# Pairing a minibinder with a strand of fucolectin-5-like

A tryptophan on a helix, next to an exposed β-strand, was the most distinctive residue of this site on fucolectin-5-like, a protein from Elasmobranchii (sharks and rays). The binder was a 71-residue miniprotein. All structures and binding effects described here, however believable, were computed and not measured.

Target sequence: MNSHYMLVFACLWELAQSHPSTGNLAATIRATQSSIANYLGYAGNAIDGNNNTDYSMGSCSRTANEESPWWRVDMFYRYQVKRVRITTSSDGPGLTGAEIRIGENINNSPLCANIESLPAGQAAEFTCERGKVPGRYLTIIVPDYKTNLTLCEVEVFGFHDPLEAEDGHSSLISD

Starting binder: MEFHNITIRFIREEPDPDGGPPIFFFQFRFLDDRGDSYILRVQVNARDRDEAEREAYRILEEEKERLRRMQ

Folding the sequences together gives this model.
């Protein structure tokens, strides 16, 4: 592994890094979700590096209580995603029957991993079933179930995947 | 499209392993007109933090323009 990590930002920082010999590096992500519970539950709270599990502190995203809620990051470029770390809120709900999907478009994103159960106020890492899954979009969805999808932190670990995709020992690449 | 509620956070400074100027890390957070949340992370080589921060803001302006074109 040949990356420079920041705590919660480590995965996004790996995605942002590029291989120009010099120069500044930048990466933008946009978080969206199917709905919002209230003004505390902005989608971006799940990716801002604050893993506080107390929803009342404004550190988590939360959808309205709805059927098949989803939360999504647009990474704007294709990345090979290896694993995802997710932190849930202490006041619940946790995650049951959730899916992590990664794809090139939002309408047809392959499954990275199933989340059978992740209790409230906890964190876990999920490895994509086929190792690395390429995509621009990462979606967490709870299909066919009515809930307040609540995420206090989502960390994505992987590599930028241009024509020069990494082979496991390569440098991190970002725009 | 316009971007609102722009805040910056200094994350850290690291020595450049290749011997160049120090590396400074910043994070911006902002919203667009639809209320979608954005995080922009920048890594800047500069002589000091003030120079790095000015460069980070220049990168932010370039990134905002790129995002407008991708919308």
């Amino acid at each position: 592994m040949n990356s420079h990590y920041m705590l919660v930002f480590a995965c996004l920082w790996e995605l942002a890094q590029s291989h120009p010999s010099t120069g500044n590096l930048a990466a933008t992500i946009r978080a969206t979700q199917s709905s919002i519970a209230n003004y505390l539950g902005y989608a971006g709270n799940a990716i801002d590096g604050n893993n506080n599990t107390d929803y009342s502190m404004g550190s988590c995203s939360r959808t309205a209580n709805e059927e098949s809620p989803w939360w999504r990051v647009d990474m704007f470029y294709r990345y090979q995603v290896k694993r995802v770390r997710i932190t849930t809120s202490s006041d619940g709900p946790g995650l049951t029957g959730a899916e992590i999907r990664i794809g090139e478009n939002i309408n047809n994103s392959p499954l990275c991993a199933n989340i059978e159960s992740l209790p409230a106020g906890q964190a876990a890492e999920f490895t994509c079933e086929r190792g690395k899954v390429p995509g621009r979009y990462l979606t967490i969805i709870v299909p066919d179930y009515k809930t307040n999808l609540t995420l206090c932190e989502v960390e994505v670990f992987g590599f930028h995947d241009p024509l020069e995709a990494e082979d496991g020992h390569s440098s991190l690449i970002s725009d | 499209m316009e971007f609102h509620n722009i805040t910056i956070r200094f994350i850290r400074e690291e020595p450049d392993p290749d011997g160049g100027p120090p590396i400074f890390f910043f994070q911006f957070r902002f919203l667009d007109d639809r209320g979608d949340s954005y995080i922009l992370r920048v890594q800047v080589n500069a002589r000091d933090r003030d120079e790095a921060e000015r460069e980070a803001y220049r990168i932010l302006e370039e990134e905002k323009e790129r995002l407008r074109r991708m919308q």

The binder's third strand lay along the target's strand, with binder Ser37, Ile39, Arg41 and Gln43 making backbone hydrogen bonds to target Ala31, Ile29, Ala27 and Leu25, respectively. Side chains from the binder's sheet reached the tryptophan, target Trp13, while the binder's helix met target Asn24, Thr28 and Phe76. Each mutant was made from and compared with the baseline, the best design up to that point.

## The paired strand and its flanks

Gln43Glu, on the third strand, was about level with the starting design by the score. Like glutamine, glutamate rested against target Trp13 and Leu25 and kept the backbone bond to Leu25. The two side chains have nearly the same shape, which probably mattered more here than charge. The substitution was not kept.

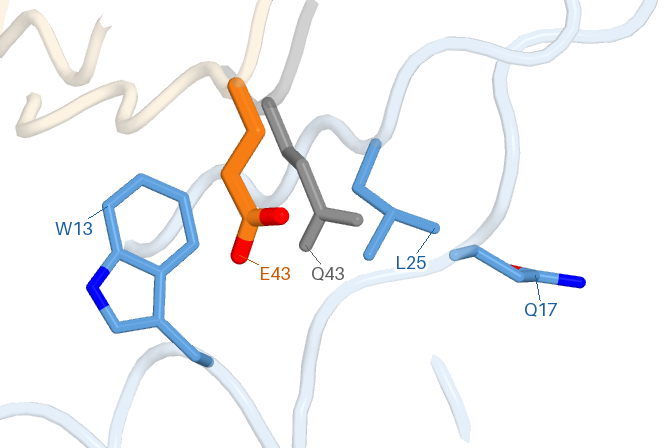
Gln43Glu is shown with target Trp13, Gln17 and Leu25, with the old side chain in gray, the new one in orange and target residues in blue. Only one of the repeated predictions is pictured each time, with dashes for its possible hydrogen bonds; the text follows the consensus of the predictions, so the two can differ.

Phe25Leu/Arg29Gln/Glu63Ser/Leu67Tyr was expected to hurt binding greatly. On the baseline's second strand, Phe25 had touched target Trp13, and Arg29 had formed a salt bridge with target Asp48. On its helix, Glu63 had hydrogen-bonded to target Thr28, and Leu67 had leaned on target Thr28 and Phe76. The mutant could not be placed reliably on the target, so the fate of each contact was unknown.

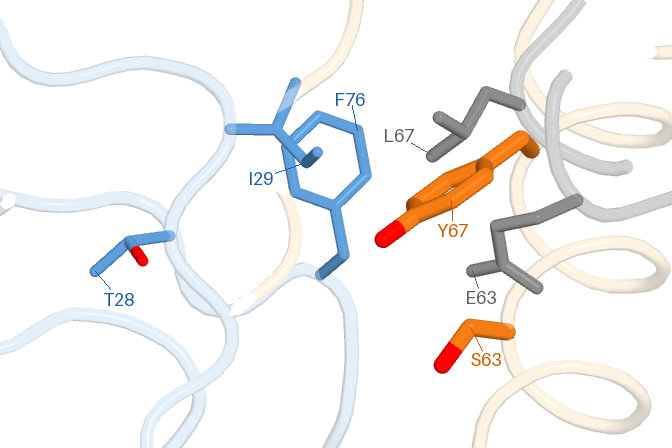
Leu67Tyr and Glu63Ser are shown with target Thr28, Ile29 and Phe76.

The third-strand pair Leu40Gln/Val42Trp was far inferior by the score. Binder Leu40 had grazed target Ala26, Ala27 and Thr28, and binder Val42 had sat against Ala26. No trustworthy arrangement emerged for the mutant. A large indole may have crowded the paired strands, or glutamine may have disturbed the binder's own hydrophobic packing.

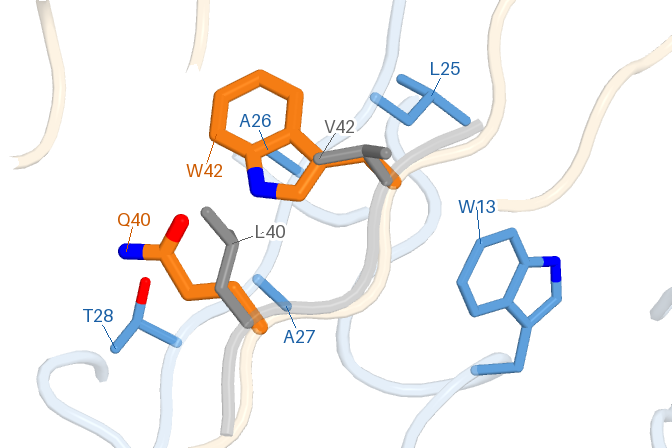
Val42Trp and Leu40Gln, laid onto the earlier design's pose, are shown with target Trp13 and Leu25 through Thr28.

Ile39Phe/Gln43Tyr was expected to hurt severely. Binder Phe39 kept isoleucine's contacts with target Ile29, Ile47 and Asp48, but binder Tyr43 left target Trp13 and Leu25, giving up its backbone pairing. The binder shifted, and its Arg29 and Arg41 lost polar links to target Asn45, Ile47 and Asp48. One or both rings may have been too bulky for the original seating.

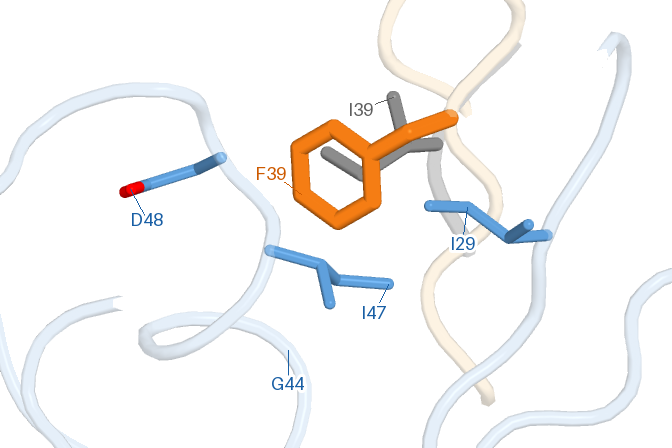
Ile39Phe is shown with target Ile29, Gly44, Ile47 and Asp48.

By the score, Leu40Phe/Gln43Arg was inferior. Binder Phe40 pressed more fully than leucine on target Ala26 through Thr28, and binder Arg43 preserved glutamine's contacts. However, binder Val44 and Glu55 lost their interactions with target Asn24, and binder Glu63 stopped packing against target Thr28. Closer contact in one spot apparently came at its neighbors' expense, and the starting design remained the baseline.

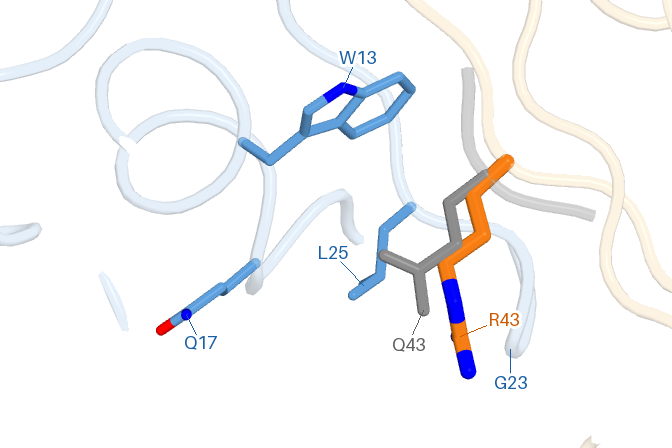
Gln43Arg is shown with target Trp13, Gln17, Gly23 and Leu25.

## The strand ends and the patch around target Gly44

Gly35Glu/Asn45Ser, at opposite ends of the third strand, was expected to help and became the baseline. Binder Glu35 brushed target Tyr42, where glycine had made no lasting contact, and binder Ser45 retained the backbone hydrogen bond to target Asn24. Binder Gln43 lost its packing against target Trp13. These contacts did not clearly explain the gain.

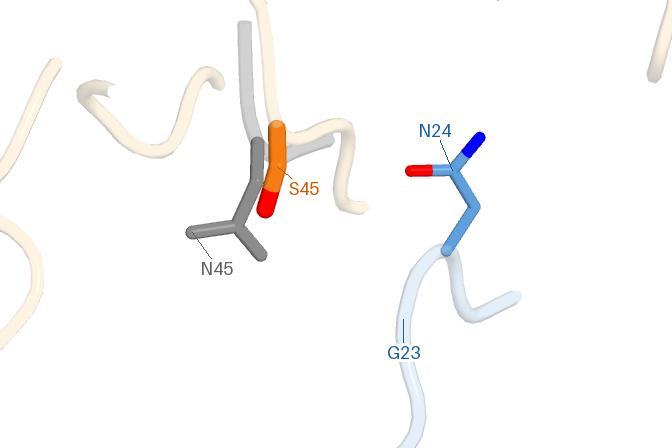
Asn45Ser is shown with target Gly23 and Asn24.

Arg29Phe, alone on the second strand, was superior by the score and was carried forward. Arginine's hydrogen bond to target Asn45 and salt bridge with target Asp48 gave way to a ring lying on target Gly44, while binder Arg41 came off target Leu12. Glycine leaves its backbone open to a flat side chain, and covering it may have been worth more than polar bonds that compete with water.

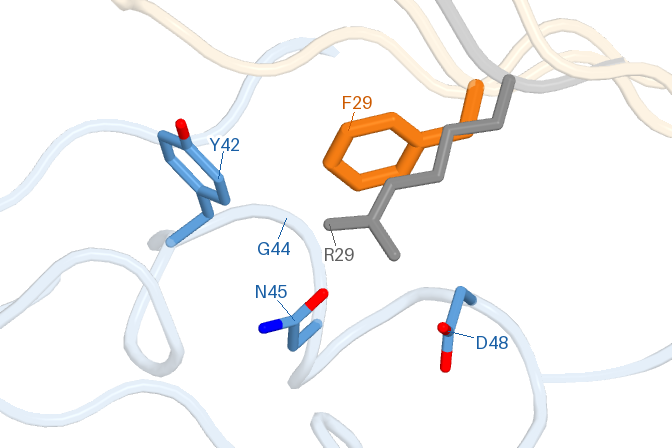
Arg29Phe is shown with target Tyr42, Gly44, Asn45 and Asp48.

## The binder's helix and the middle of its sheet

Glu2Asp/Ile59Gln/Glu62Arg/Met70Arg was expected to hurt considerably. Binder position 2 stayed clear of the target, position 59 remained a glancing contact, and position 62 lost a faint touch on target Asp175. Binder Met70 had lain against target Phe76, whereas Arg70 formed a salt bridge with target Glu166. Giving up that hydrophobic contact was a plausible cost, though it was not tested alone.

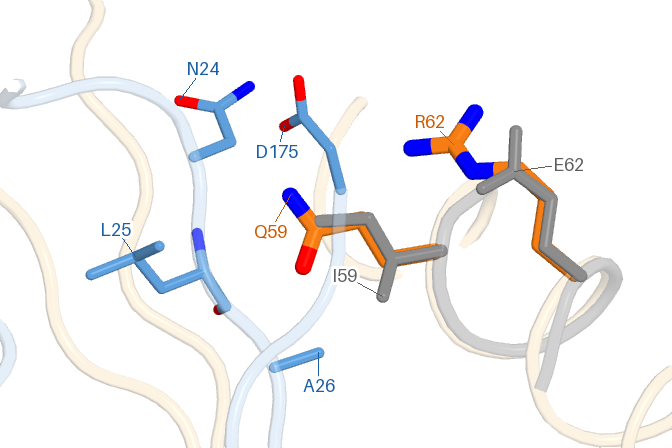
Ile59Gln and Glu62Arg are shown with target Asn24, Leu25, Ala26 and Asp175.

The mutant Arg12Phe/Asp16Leu/Ser37Tyr/Arg41Val came out far inferior by the score. In this baseline, binder Arg41 hydrogen-bonded to the backbone of target Ala10, Cys11 and Ile47. Valine lost those bonds, although it touched target Leu12 and kept the strand pairing. Binder Tyr37 replaced serine's hydrogen bond to target Gly44 with packing, binder Phe12 lost a salt bridge to target Glu14, and binder Leu16 made no stable contact. The binder moved, perhaps for want of these polar anchors.

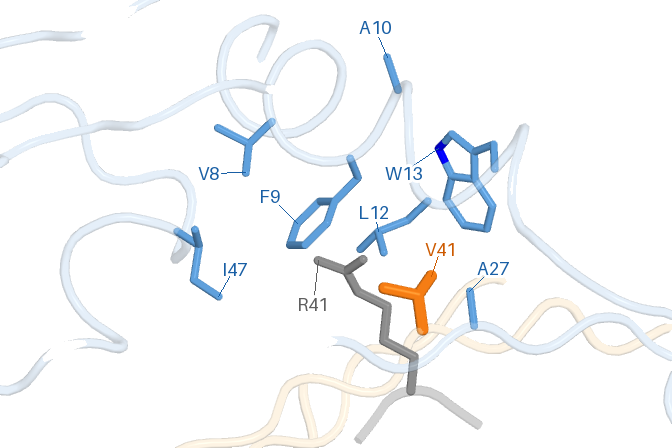
Arg41Val is shown with target residues including Phe9, Leu12, Trp13, Ala27 and Ile47.

Arg41Pro/Val44Thr was expected to hurt by a wide margin. Binder Pro41 touched target Trp13 but lost arginine's hydrogen bonds, including the backbone pairing with target Ala27. Proline has no amide hydrogen to donate, which likely made it a poor fit for a paired strand. Binder Thr44 also lost valine's light contact with target Asn24, and binder Leu67 came off target Phe76.

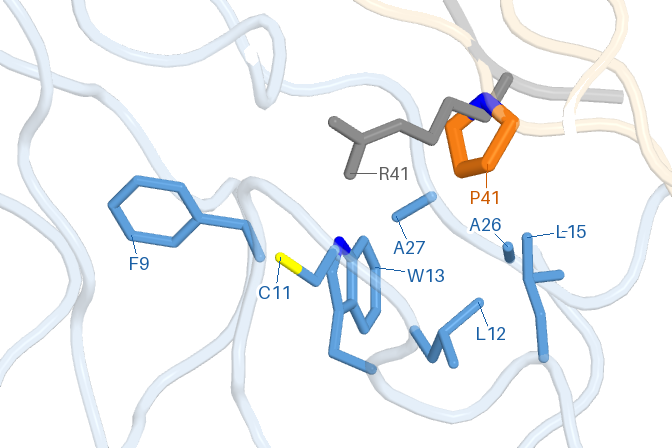
Arg41Pro is shown with target residues including Phe9, Cys11, Trp13 and Ala27.

Glu14Gln/Phe25Gln/Glu35Phe/Glu63Asp was superior by the score, and all four substitutions entered the baseline. Binder Gln25 settled against target Trp13, which phenylalanine had by then only skimmed. Binder Arg41 and Gln43 regained their packing on target Leu12 and Trp13, respectively. Binder Asp63 held target Thr28 as glutamate had, binder Phe35 only grazed target Tyr42, and binder Gln14 made no lasting contact. A closer fit around the tryptophan was a reasonable explanation, but no single substitution could be credited.

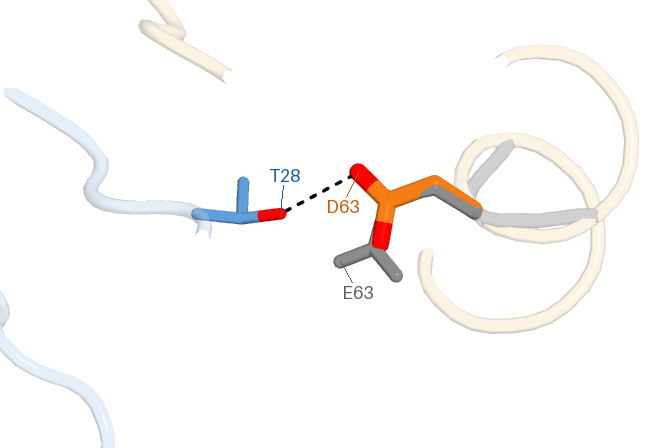
Glu63Asp is shown with target Thr28, with the old binder laid onto the new pose.

Ile39Phe/Arg41Trp was expected to hurt markedly. Both binder positions kept their backbone pairing, but Phe39 spread onto target Ile29 and Gly44, and Trp41 met target Ala16 in place of Leu12 and Trp13. Binder Gln25 lost target Trp13, and binder Gln27 lost target Asp48. The added bulk seemed to hold the second strand away from its partners.

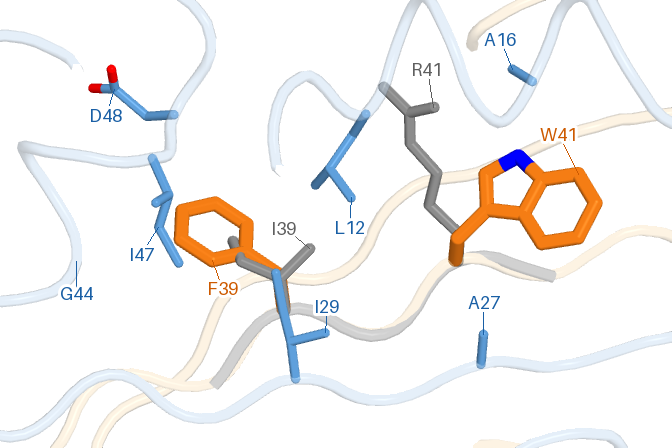
Arg41Trp and Ile39Phe are shown with target residues including Leu12, Ala16, Ile29 and Asp48, with the old binder laid onto the new pose.

## The sheet near target Tyr42 and Asp48

Leu31Met, on the second strand, was inferior by the score. Either side chain lay against target Tyr42, but in the mutant, binder Gln27 no longer packed against target Asp48. Branched leucine may have supported this patch better than the more flexible methionine.

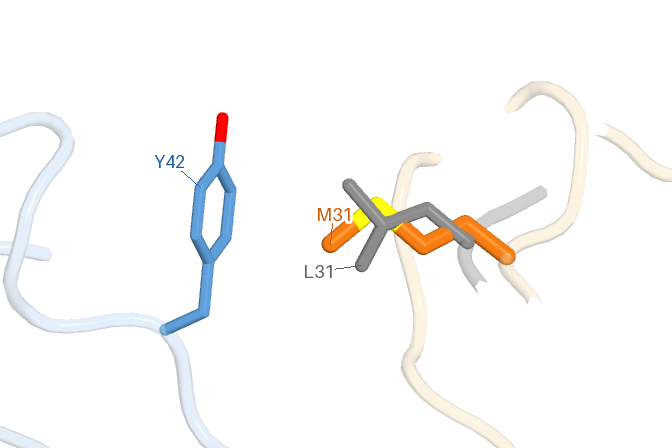
Leu31Met is shown with target Tyr42.

Together, Ser37Val/Leu40His/Val42Phe/Val44Gln were expected to hurt greatly. Binder His40 and Gln44 gained hydrogen bonds to target Thr28 and Asn24, and binder Phe42 touched the target as lightly as valine had. Binder Val37, however, lost serine's bonds to target Ala31 and Gly44. In the shifted complex, binder Phe29 and Leu31 left target Gly44 and Tyr42, suggesting that this end of the sheet had lifted.

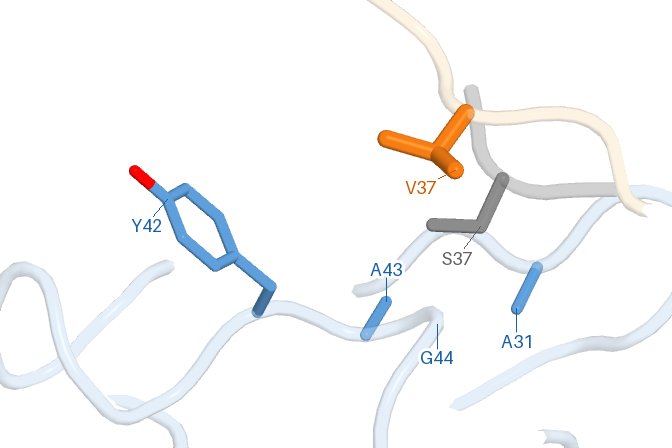
Ser37Val is shown with target Ala31, Tyr42, Ala43 and Gly44.

By the score, Phe29Tyr/Ile39Thr/Leu40Met/Met70Ala was far inferior. Binder Tyr29 sat on target Asp48 instead of Gly44, and binder Thr39 hydrogen-bonded to the backbone of target Ile47 but stopped packing against Asp48. Binder Met40 reached target Thr28, while the short binder Ala70 scarcely met target Phe76. The binder shifted, and its new contacts apparently did not repay the lost hydrophobic cover.

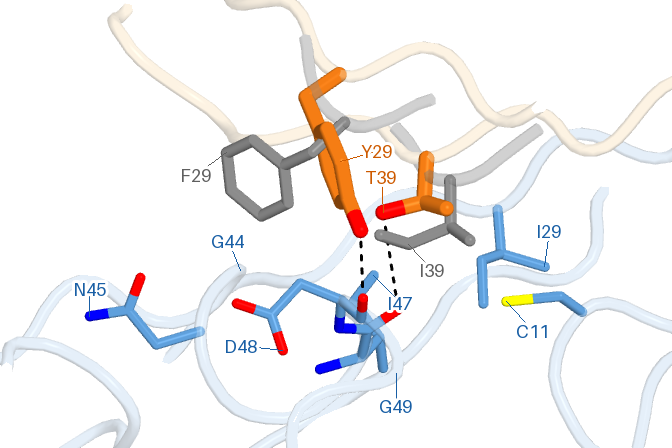
Ile39Thr and Phe29Tyr are shown with target residues including Ile29, Gly44, Ile47 and Asp48.

## The sheet facing target Leu12 and Trp13

Arg9Tyr/Arg41Ile/Gln43Met/Glu55His was expected to hurt severely. Binder Tyr9 traded a hydrogen bond to the backbone of target Asp48 for contact with target Tyr5, and binder His55 lost the bond to target Asn24. Binder Ile41 kept target Leu12 but not Trp13, while binder Met43 lay on target Trp13 and Ala16. The binder moved and its Gln25 and Gln27 lost their partners, hinting that the replaced polar side chains had helped to orient it.

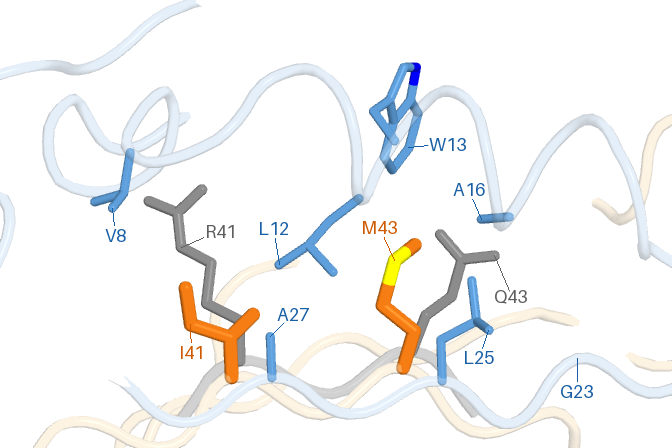
Arg41Ile and Gln43Met are shown with target residues including Leu12, Trp13, Ala16 and Leu25.

The pair Arg41Asn/Gln43Met was far inferior by the score. Both binder residues kept their backbone bonds, but their packing against target Leu12, Trp13 and Leu25 disappeared as the binder changed position. Asparagine was probably too short to stand in for arginine, although methionine's share could not be separated. Strand pairing alone appeared insufficient.

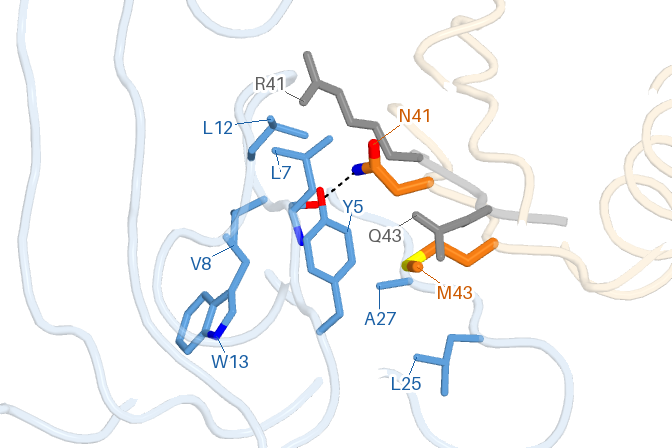
Arg41Asn and Gln43Met are shown with target residues including Leu12, Trp13, Leu25 and Ala27.

Ile39Leu/Gln43Glu was expected to hurt a great deal. Binder Leu39 kept isoleucine's contacts, but binder Glu43 no longer rested on target Trp13 and Leu25, and binder Gln25 also lost the tryptophan. Gln43Glu alone had been neutral in the starting design, so the cause may have been leucine's different branching, the combination, or glutamate's altered surroundings in this baseline.

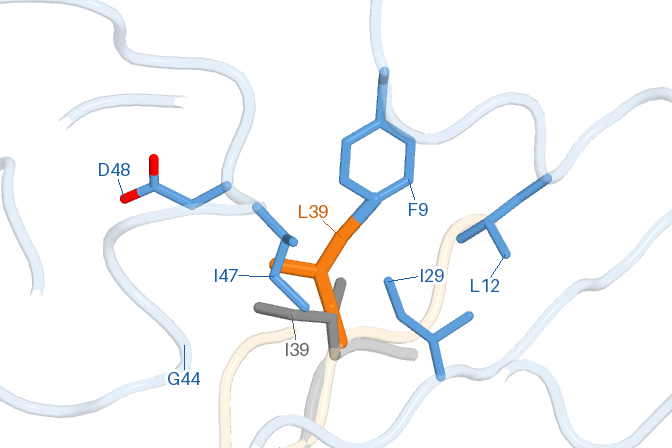
Ile39Leu is shown with target residues including Ile29, Gly44, Ile47 and Asp48.

## The interface as a whole

The best design carried Glu14Gln/Phe25Gln/Arg29Phe/Gly35Phe/Asn45Ser/Glu63Asp. It was far superior to the start by the score, and its interface was predicted with confidence.

Final binder: MEFHNITIRFIREQPDPDGGPPIFQFQFFFLDDRFDSYILRVQVSARDRDEAEREAYRILEEDKERLRRMQ

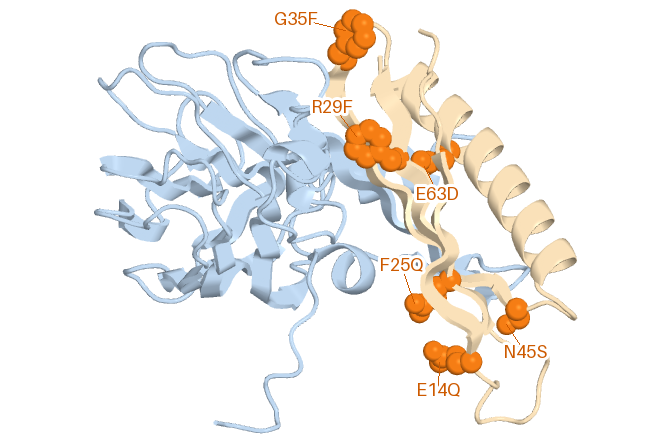
The final complex is shown with the target in pale blue, the binder in pale orange and the side chains that differ from the start as orange spheres.

The predictions favored a binder strand paired along target Leu25 to Ala31, with small, polar Ser37, β-branched Ile39, and the long, polar Arg41 and Gln43 reaching target Trp13. On the neighboring strand they favored Gln25 against that tryptophan, Gln27 at target Asp48, Leu31 on target Tyr42, and a flat Phe29 over target Gly44, the only gain traced to a single substitution. On the binder's helix, the preferred designs kept acidic residues at 55 and 63 for target Asn24 and Thr28, and hydrophobic Leu67 and Met70 for target Phe76.

The predictions disfavored every mutant that replaced binder Ser37, Ile39, Leu40, Arg41, Val42, Val44 or Met70, although these positions were changed only in combinations. The changes to avoid appeared to be new aromatic bulk or proline in the middle of the paired strand, a shorter side chain at 41, and new contacts gained by displacing established ones.